# Fitting an antibody to a charged patch of a helix-turn-helix domain

How does a binder grip a surface where glutamates sit beside tyrosines, leucines and small polar residues? Charged and polar groups that give up water need new partners, while nonpolar ones need a close fit. The target here is a helix-turn-helix domain-containing protein from Staphylococcus, and the binder is an antibody Fv.

Target: MIERHKKLIKLFLSNPYTYLSANEIAEYLNVSNRTVRNDIKILNDKFENTIIKSAKSKGYVLNNQ

Starting design: VH: QVQLQQSGPDVVRPGVSVKISCKGSGYTFTDSYMHWVKQSHAKSLEWIGVIYVKDDDIKYNQKFKGKAAITVDKSSSTAYLELARLTSEDSAIYYCASGSTPSSMAYWGQGTSVTVSS VL: DIVLTQSPATLSVTPGDSVSLSCRASQTVGILFHWYQQKSHESPRLLIKYVFKLESGIPSRFSGSGSGTDFTLSINSVETEDFGMYFCQQRHGDLITFGAGTKLELK

All structures and binding effects here come from computation, with nothing measured. HC and LC mark the antibody's heavy and light chains, each numbered sequentially, and residues without either mark belong to the target. Each mutant is built on the current lead, the best design so far, and compared with it.

## 1. Is predicted binding impaired by HC T101Q?

Yes, the prediction is weaker. HC Thr101, in CDR-H3, rests against Asn23 and Glu24 on a target helix. The mutant has no reliable pose, so it is only an inference that the longer glutamine fits less well than compact, branched threonine.

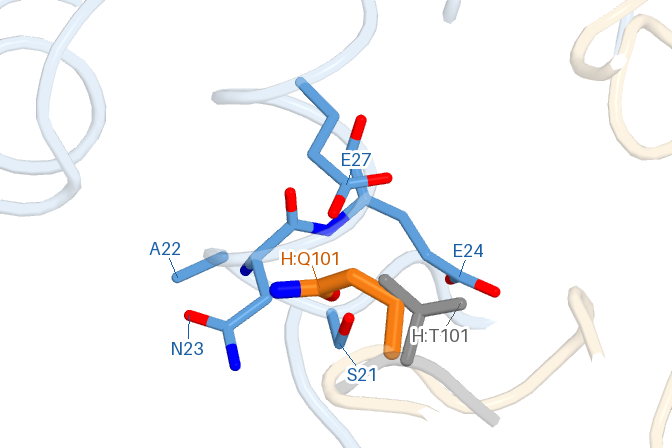
HC T101Q, overlaid on the earlier pose, near Asn23, Glu24 and Glu27, with the old side chain gray, the new one orange and the target blue. The close-ups each come from a single predicted structure, whose polar contacts are dashed; some don't hold up in repeat predictions, and the text doesn't count them.

## 2. Does HC P102N compromise modelled binding relative to the current lead?

Yes, it is predicted to. HC Pro102 lies against Ser21 and Glu24, whereas the asparagine mutant cannot be placed with confidence. Proline restricts its own backbone, so it may help hold CDR-H3 in shape.

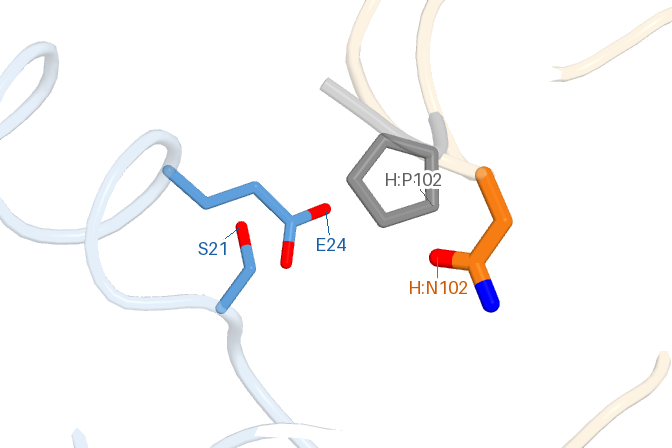
HC P102N with Ser21 and Glu24.

## 3. Which direction does the computed affinity move with HC D57Y?

Upward, by prediction. HC Asp57, in CDR-H2, only grazes the target's Ser57. Tyrosine packs against both Ser57 and Lys58, and nearby HC Asp55 now meets Ser57 too. The broad ring probably covers surface that aspartate cannot reach. This mutant becomes the current lead.

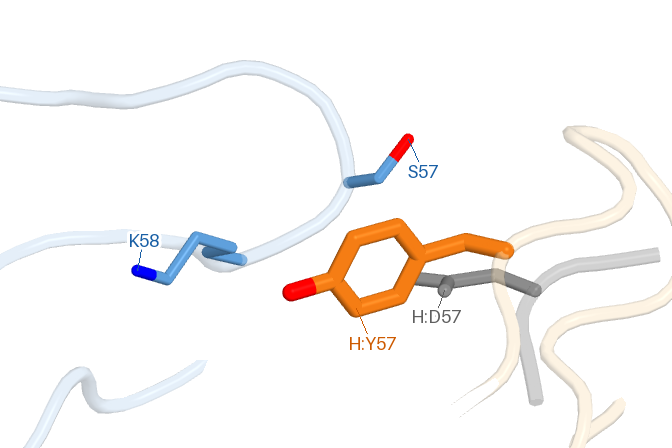
HC D57Y with the target's Ser57 and Lys58.

## 4. Is the antibody predicted to bind better or worse after LC G93K and L95G?

Better, the model suggests, and both CDR-L3 substitutions are carried forward. LC Lys93 keeps glycine's backbone hydrogen bond to Thr18 and adds packing against Tyr17, a plausible use of its long hydrocarbon stem. LC position 95 has no lasting contact either way, and HC Ser100 loses its hydrogen bond to Glu27. Neither substitution can be credited alone.

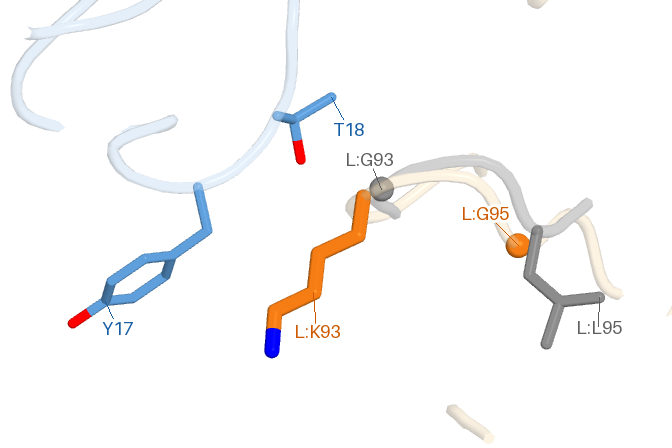
LC G93K and L95G with Tyr17 and Thr18.

## 5. Is predicted binding impaired by LC Y50D and R91Y?

Yes, severely, and no dependable pose emerges. LC Tyr50, in CDR-L2, lies against Glu24, Glu27 and Tyr28 and hydrogen-bonds to Glu27. LC Arg91 bonds to the Tyr19 backbone and forms a salt bridge with Glu24. Adding a negative charge and removing a positive one beside two glutamates could be costly, though the two effects cannot be separated.

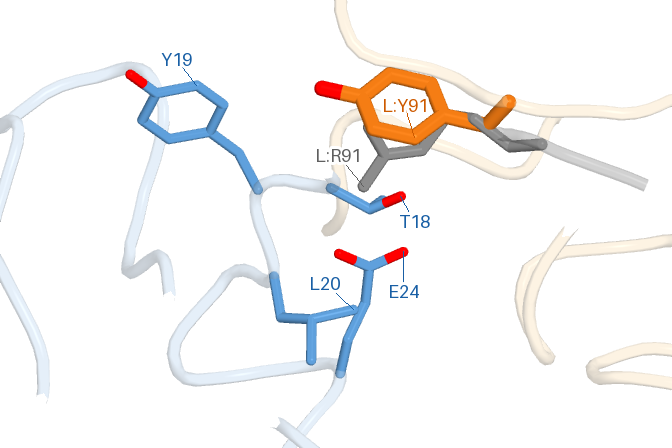
LC R91Y with Thr18, Tyr19, Leu20 and Glu24.

## 6. Does HC S103R compromise modelled binding relative to the current lead?

Yes, the predicted loss is large. HC Ser103 hydrogen-bonds to Glu24 through both backbone and side chain. Arginine offers a complementary charge, yet this mutant finds no trustworthy pose, perhaps for lack of room.

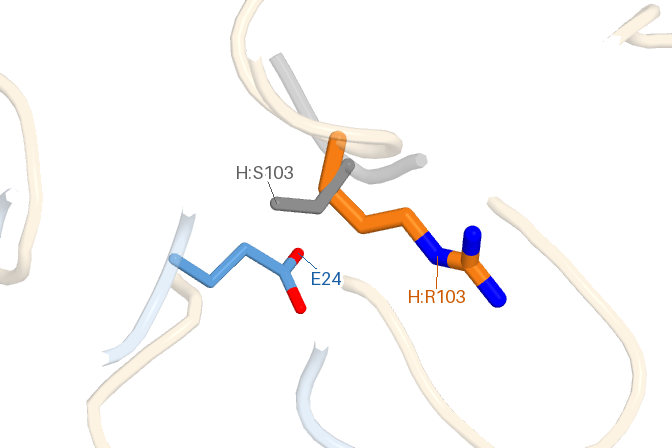
HC S103R with Glu24.

## 7. Which direction does the computed affinity move with HC D55A?

Steeply downward. HC Asp55 packs against and hydrogen-bonds to the target's Ser57, while alanine makes no stable contact. HC Tyr52 and HC Tyr57 also leave Ser57, suggesting that aspartate steadies CDR-H2. HC Ser103 loses its backbone bond to Glu24, although HC Ser100 regains Glu27.

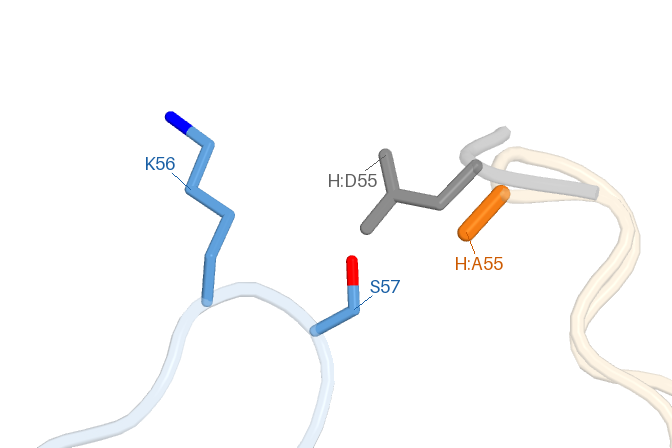
HC D55A with the target's Lys56 and Ser57.

## 8. Is the antibody predicted to bind better or worse after LC G30H?

Much worse, apparently. LC Gly30, in CDR-L1, just brushes Ser14 and Asn15. Histidine packs against both and hydrogen-bonds to Ser14, but LC Ile31 loses its backbone bond to Asn15 and LC Lys53 its packing on Glu27. The added bulk may shift the loop, costing more than it gains.

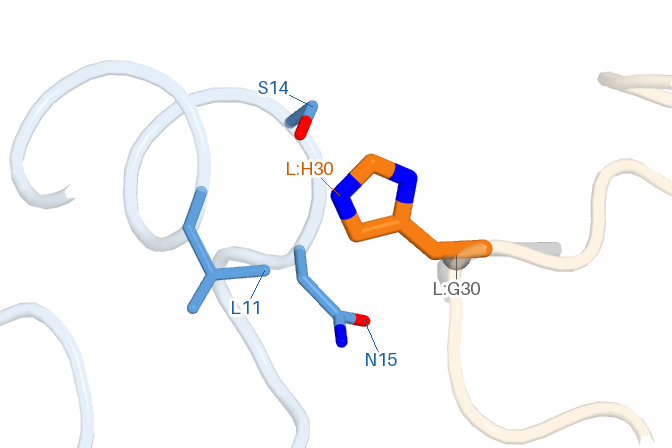
LC G30H with Leu11, Ser14 and Asn15.

## 9. Is predicted binding impaired by HC D55L?

Yes, greatly. Leucine still touches the target's Ser57 but cannot replace aspartate's hydrogen bond, and HC Tyr52 loses contact there. Similar size without polarity seems insufficient.

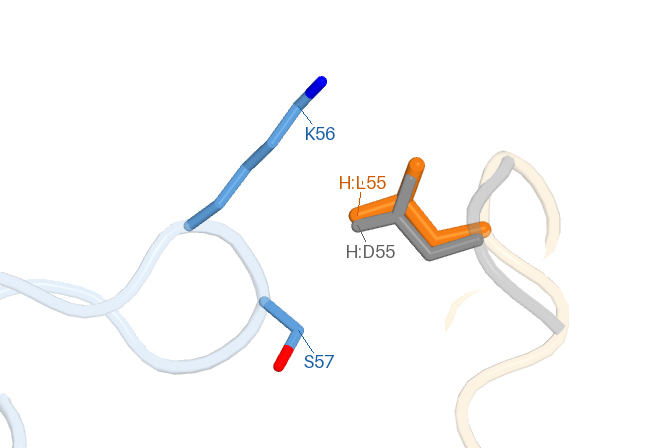
HC D55L with the target's Lys56 and Ser57.

## 10. Does HC D55E compromise modelled binding relative to the current lead?

Yes, though the predicted loss is smaller than with alanine or leucine. Glutamate keeps aspartate's contacts with the target's Ser57, adds a hydrogen bond to its backbone and reaches Lys56. These contacts do not explain the decline; the longer, more flexible side chain may cost more to immobilize.

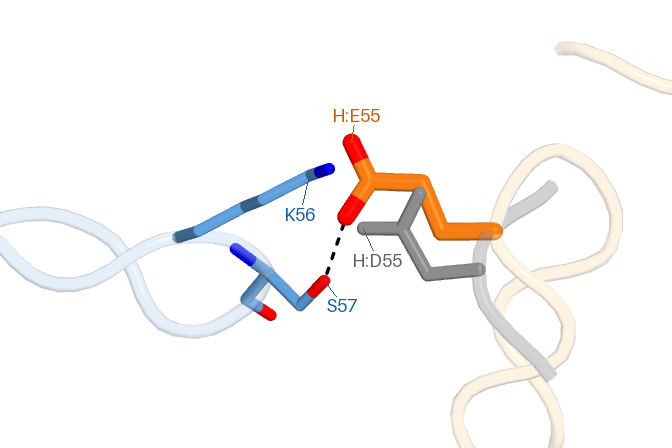
HC D55E with the target's Lys56 and Ser57.

## 11. Which direction does the computed affinity move with HC Y57S?

Sharply downward, in the model. Serine keeps none of the ring's packing on the target's Ser57 and Lys58, and HC Tyr52 and HC Asp55 lose Ser57 as well. The three binder residues appear to support one another.

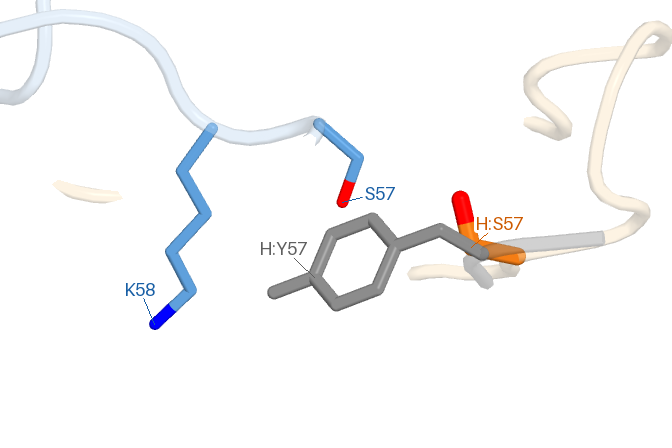
HC Y57S with the target's Ser57 and Lys58.

## 12. Is the antibody predicted to bind better or worse after LC G30A and F52S?

Far worse, the computation suggests. Like glycine, LC Ala30 only skims Ser14 and Asn15, while LC Ser52 gives up phenylalanine's packing on Tyr28. LC Tyr50 also leaves Tyr28 and LC Lys53 stops packing on Glu27, though HC Ser100 bonds to Glu27 again. As with histidine at LC position 30, the bond from LC Ile31 to Asn15 disappears. Either substitution could be responsible.

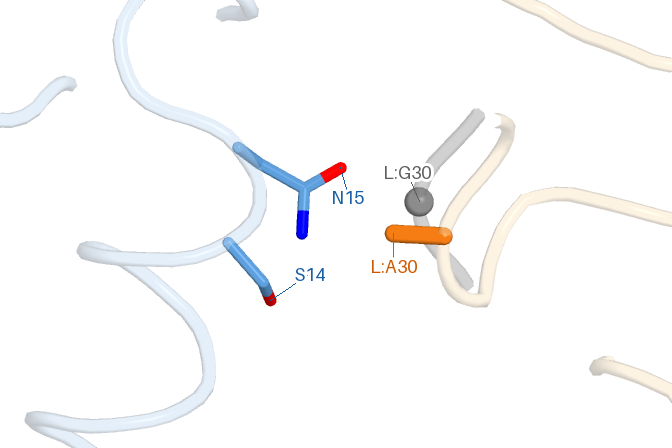
LC G30A with Ser14 and Asn15.

## 13. Is predicted binding impaired by LC R91K?

Not at all; it is predicted to strengthen, making this mutant the current lead. Lysine gives up arginine's bonds to Tyr19 and Glu24 and only lightly touches Thr18 and Tyr19. However, LC Asp94 gains a salt bridge with Lys58. The slimmer side chain may let CDR-L3 settle differently, as its own contacts do not explain the gain.

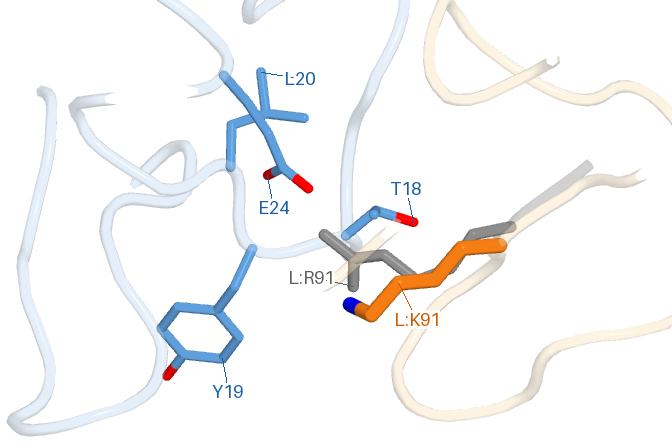
LC R91K with Thr18, Tyr19, Leu20 and Glu24.

## 14. Does LC K49R with K93I compromise modelled binding relative to the current lead?

Yes, the pair is expected to weaken it. At framework position LC 49, arginine keeps lysine's salt bridge to Glu27. LC Ile93 loses the backbone bond to Thr18 and hardly reaches Tyr17. The bridge from LC Asp94 to Lys58 and the packing of LC Lys53 on Glu27 also go. This points toward the isoleucine without isolating it.

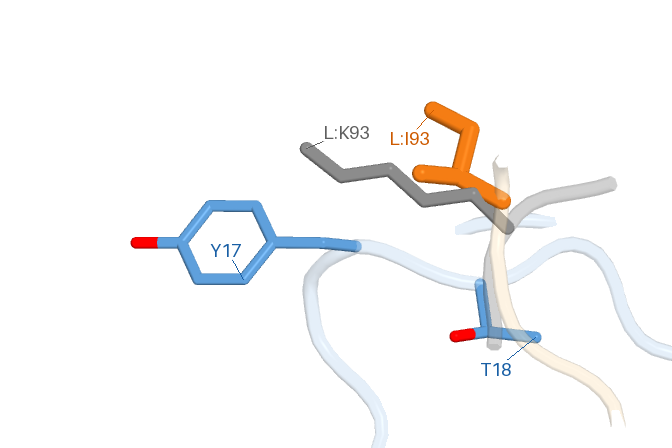
LC K93I with Tyr17 and Thr18.

## 15. Which direction does the computed affinity move with HC S103N?

Far downward, according to the prediction. Asparagine retains both of serine's hydrogen bonds to Glu24 and adds packing. Yet LC Leu32 loses Glu24, and LC Lys93 loses Tyr17 and Thr18. Taken with the arginine mutant, this suggests a tight spot where extra bulk displaces neighbors.

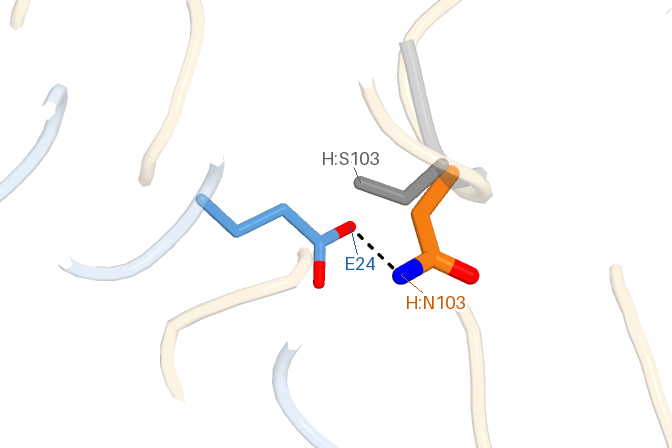
HC S103N with Glu24.

## 16. Is the antibody predicted to bind better or worse after HC Y57D and LC K93G?

Worse, the model indicates. Both substitutions restore starting residues. HC Asp57 hydrogen-bonds to the target's Ser57 in place of tyrosine's packing, but HC Asp55 loses its hold there. LC Gly93 drops the Tyr17 contact and only grazes Thr18, and LC Asp94 loses its bridge to Lys58. Each reversal may contribute.

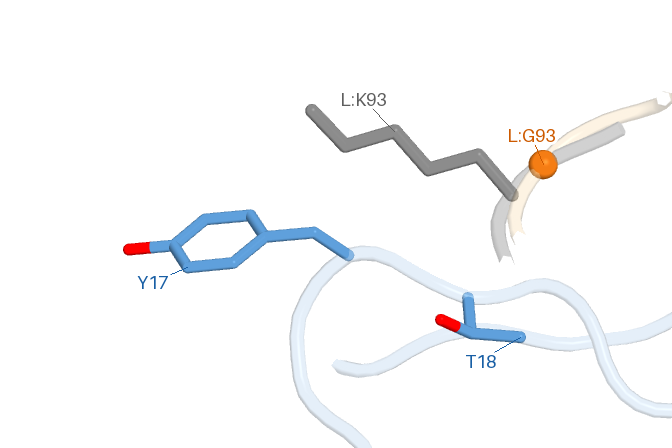
LC K93G with Tyr17 and Thr18.

## What does this target want from a binder?

The best design overall is mutant 13, carrying HC D57Y with LC R91K, G93K and L95G. It has a confidently modelled interface and is predicted to bind far better than the starting design.

Final design: VH: QVQLQQSGPDVVRPGVSVKISCKGSGYTFTDSYMHWVKQSHAKSLEWIGVIYVKDDYIKYNQKFKGKAAITVDKSSSTAYLELARLTSEDSAIYYCASGSTPSSMAYWGQGTSVTVSS VL: DIVLTQSPATLSVTPGDSVSLSCRASQTVGILFHWYQQKSHESPRLLIKYVFKLESGIPSRFSGSGSGTDFTLSINSVETEDFGMYFCQQKHKDGITFGAGTKLELK

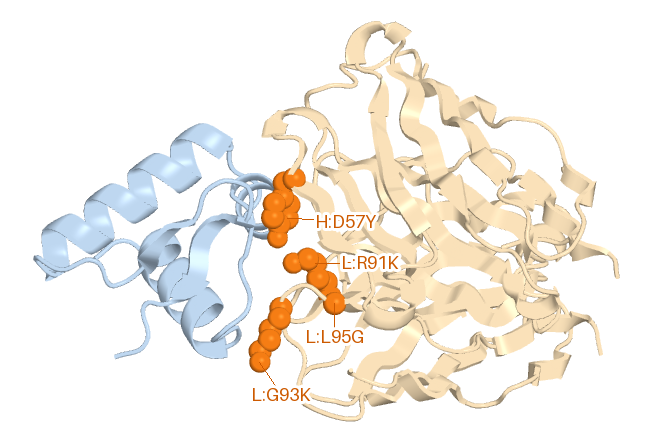
The final complex, with the target pale blue, the binder pale orange and side chains that differ from the start as orange spheres.

Around Glu24, the predictions favor compact CDR-H3 residues: HC Thr101, HC Pro102 and a small hydrogen-bonding HC Ser103. At the target's Ser57, they favor a short carboxylate at HC 55 flanked by the rings of HC Tyr52 and HC Tyr57.

In the final model, Glu27 takes a positive charge from LC Lys49 and a hydrogen bond from LC Tyr50, while Tyr28 is covered by LC Ile31, Tyr50, Phe52 and Lys53. In CDR-L3, the predictions favor lysine over arginine at LC 91, in a loop where LC Lys93 lies along Tyr17 and LC Asp94 pairs with Lys58.

They argue against bulk at HC 103 or LC 30, nonpolar residues at HC 55 and small ones at HC 57. Less certainly, since these changes come in pairs, they discourage removing the CDR-L2 aromatic rings. A substitution that adds contacts can still lower predicted affinity, especially when neighboring residues lose theirs.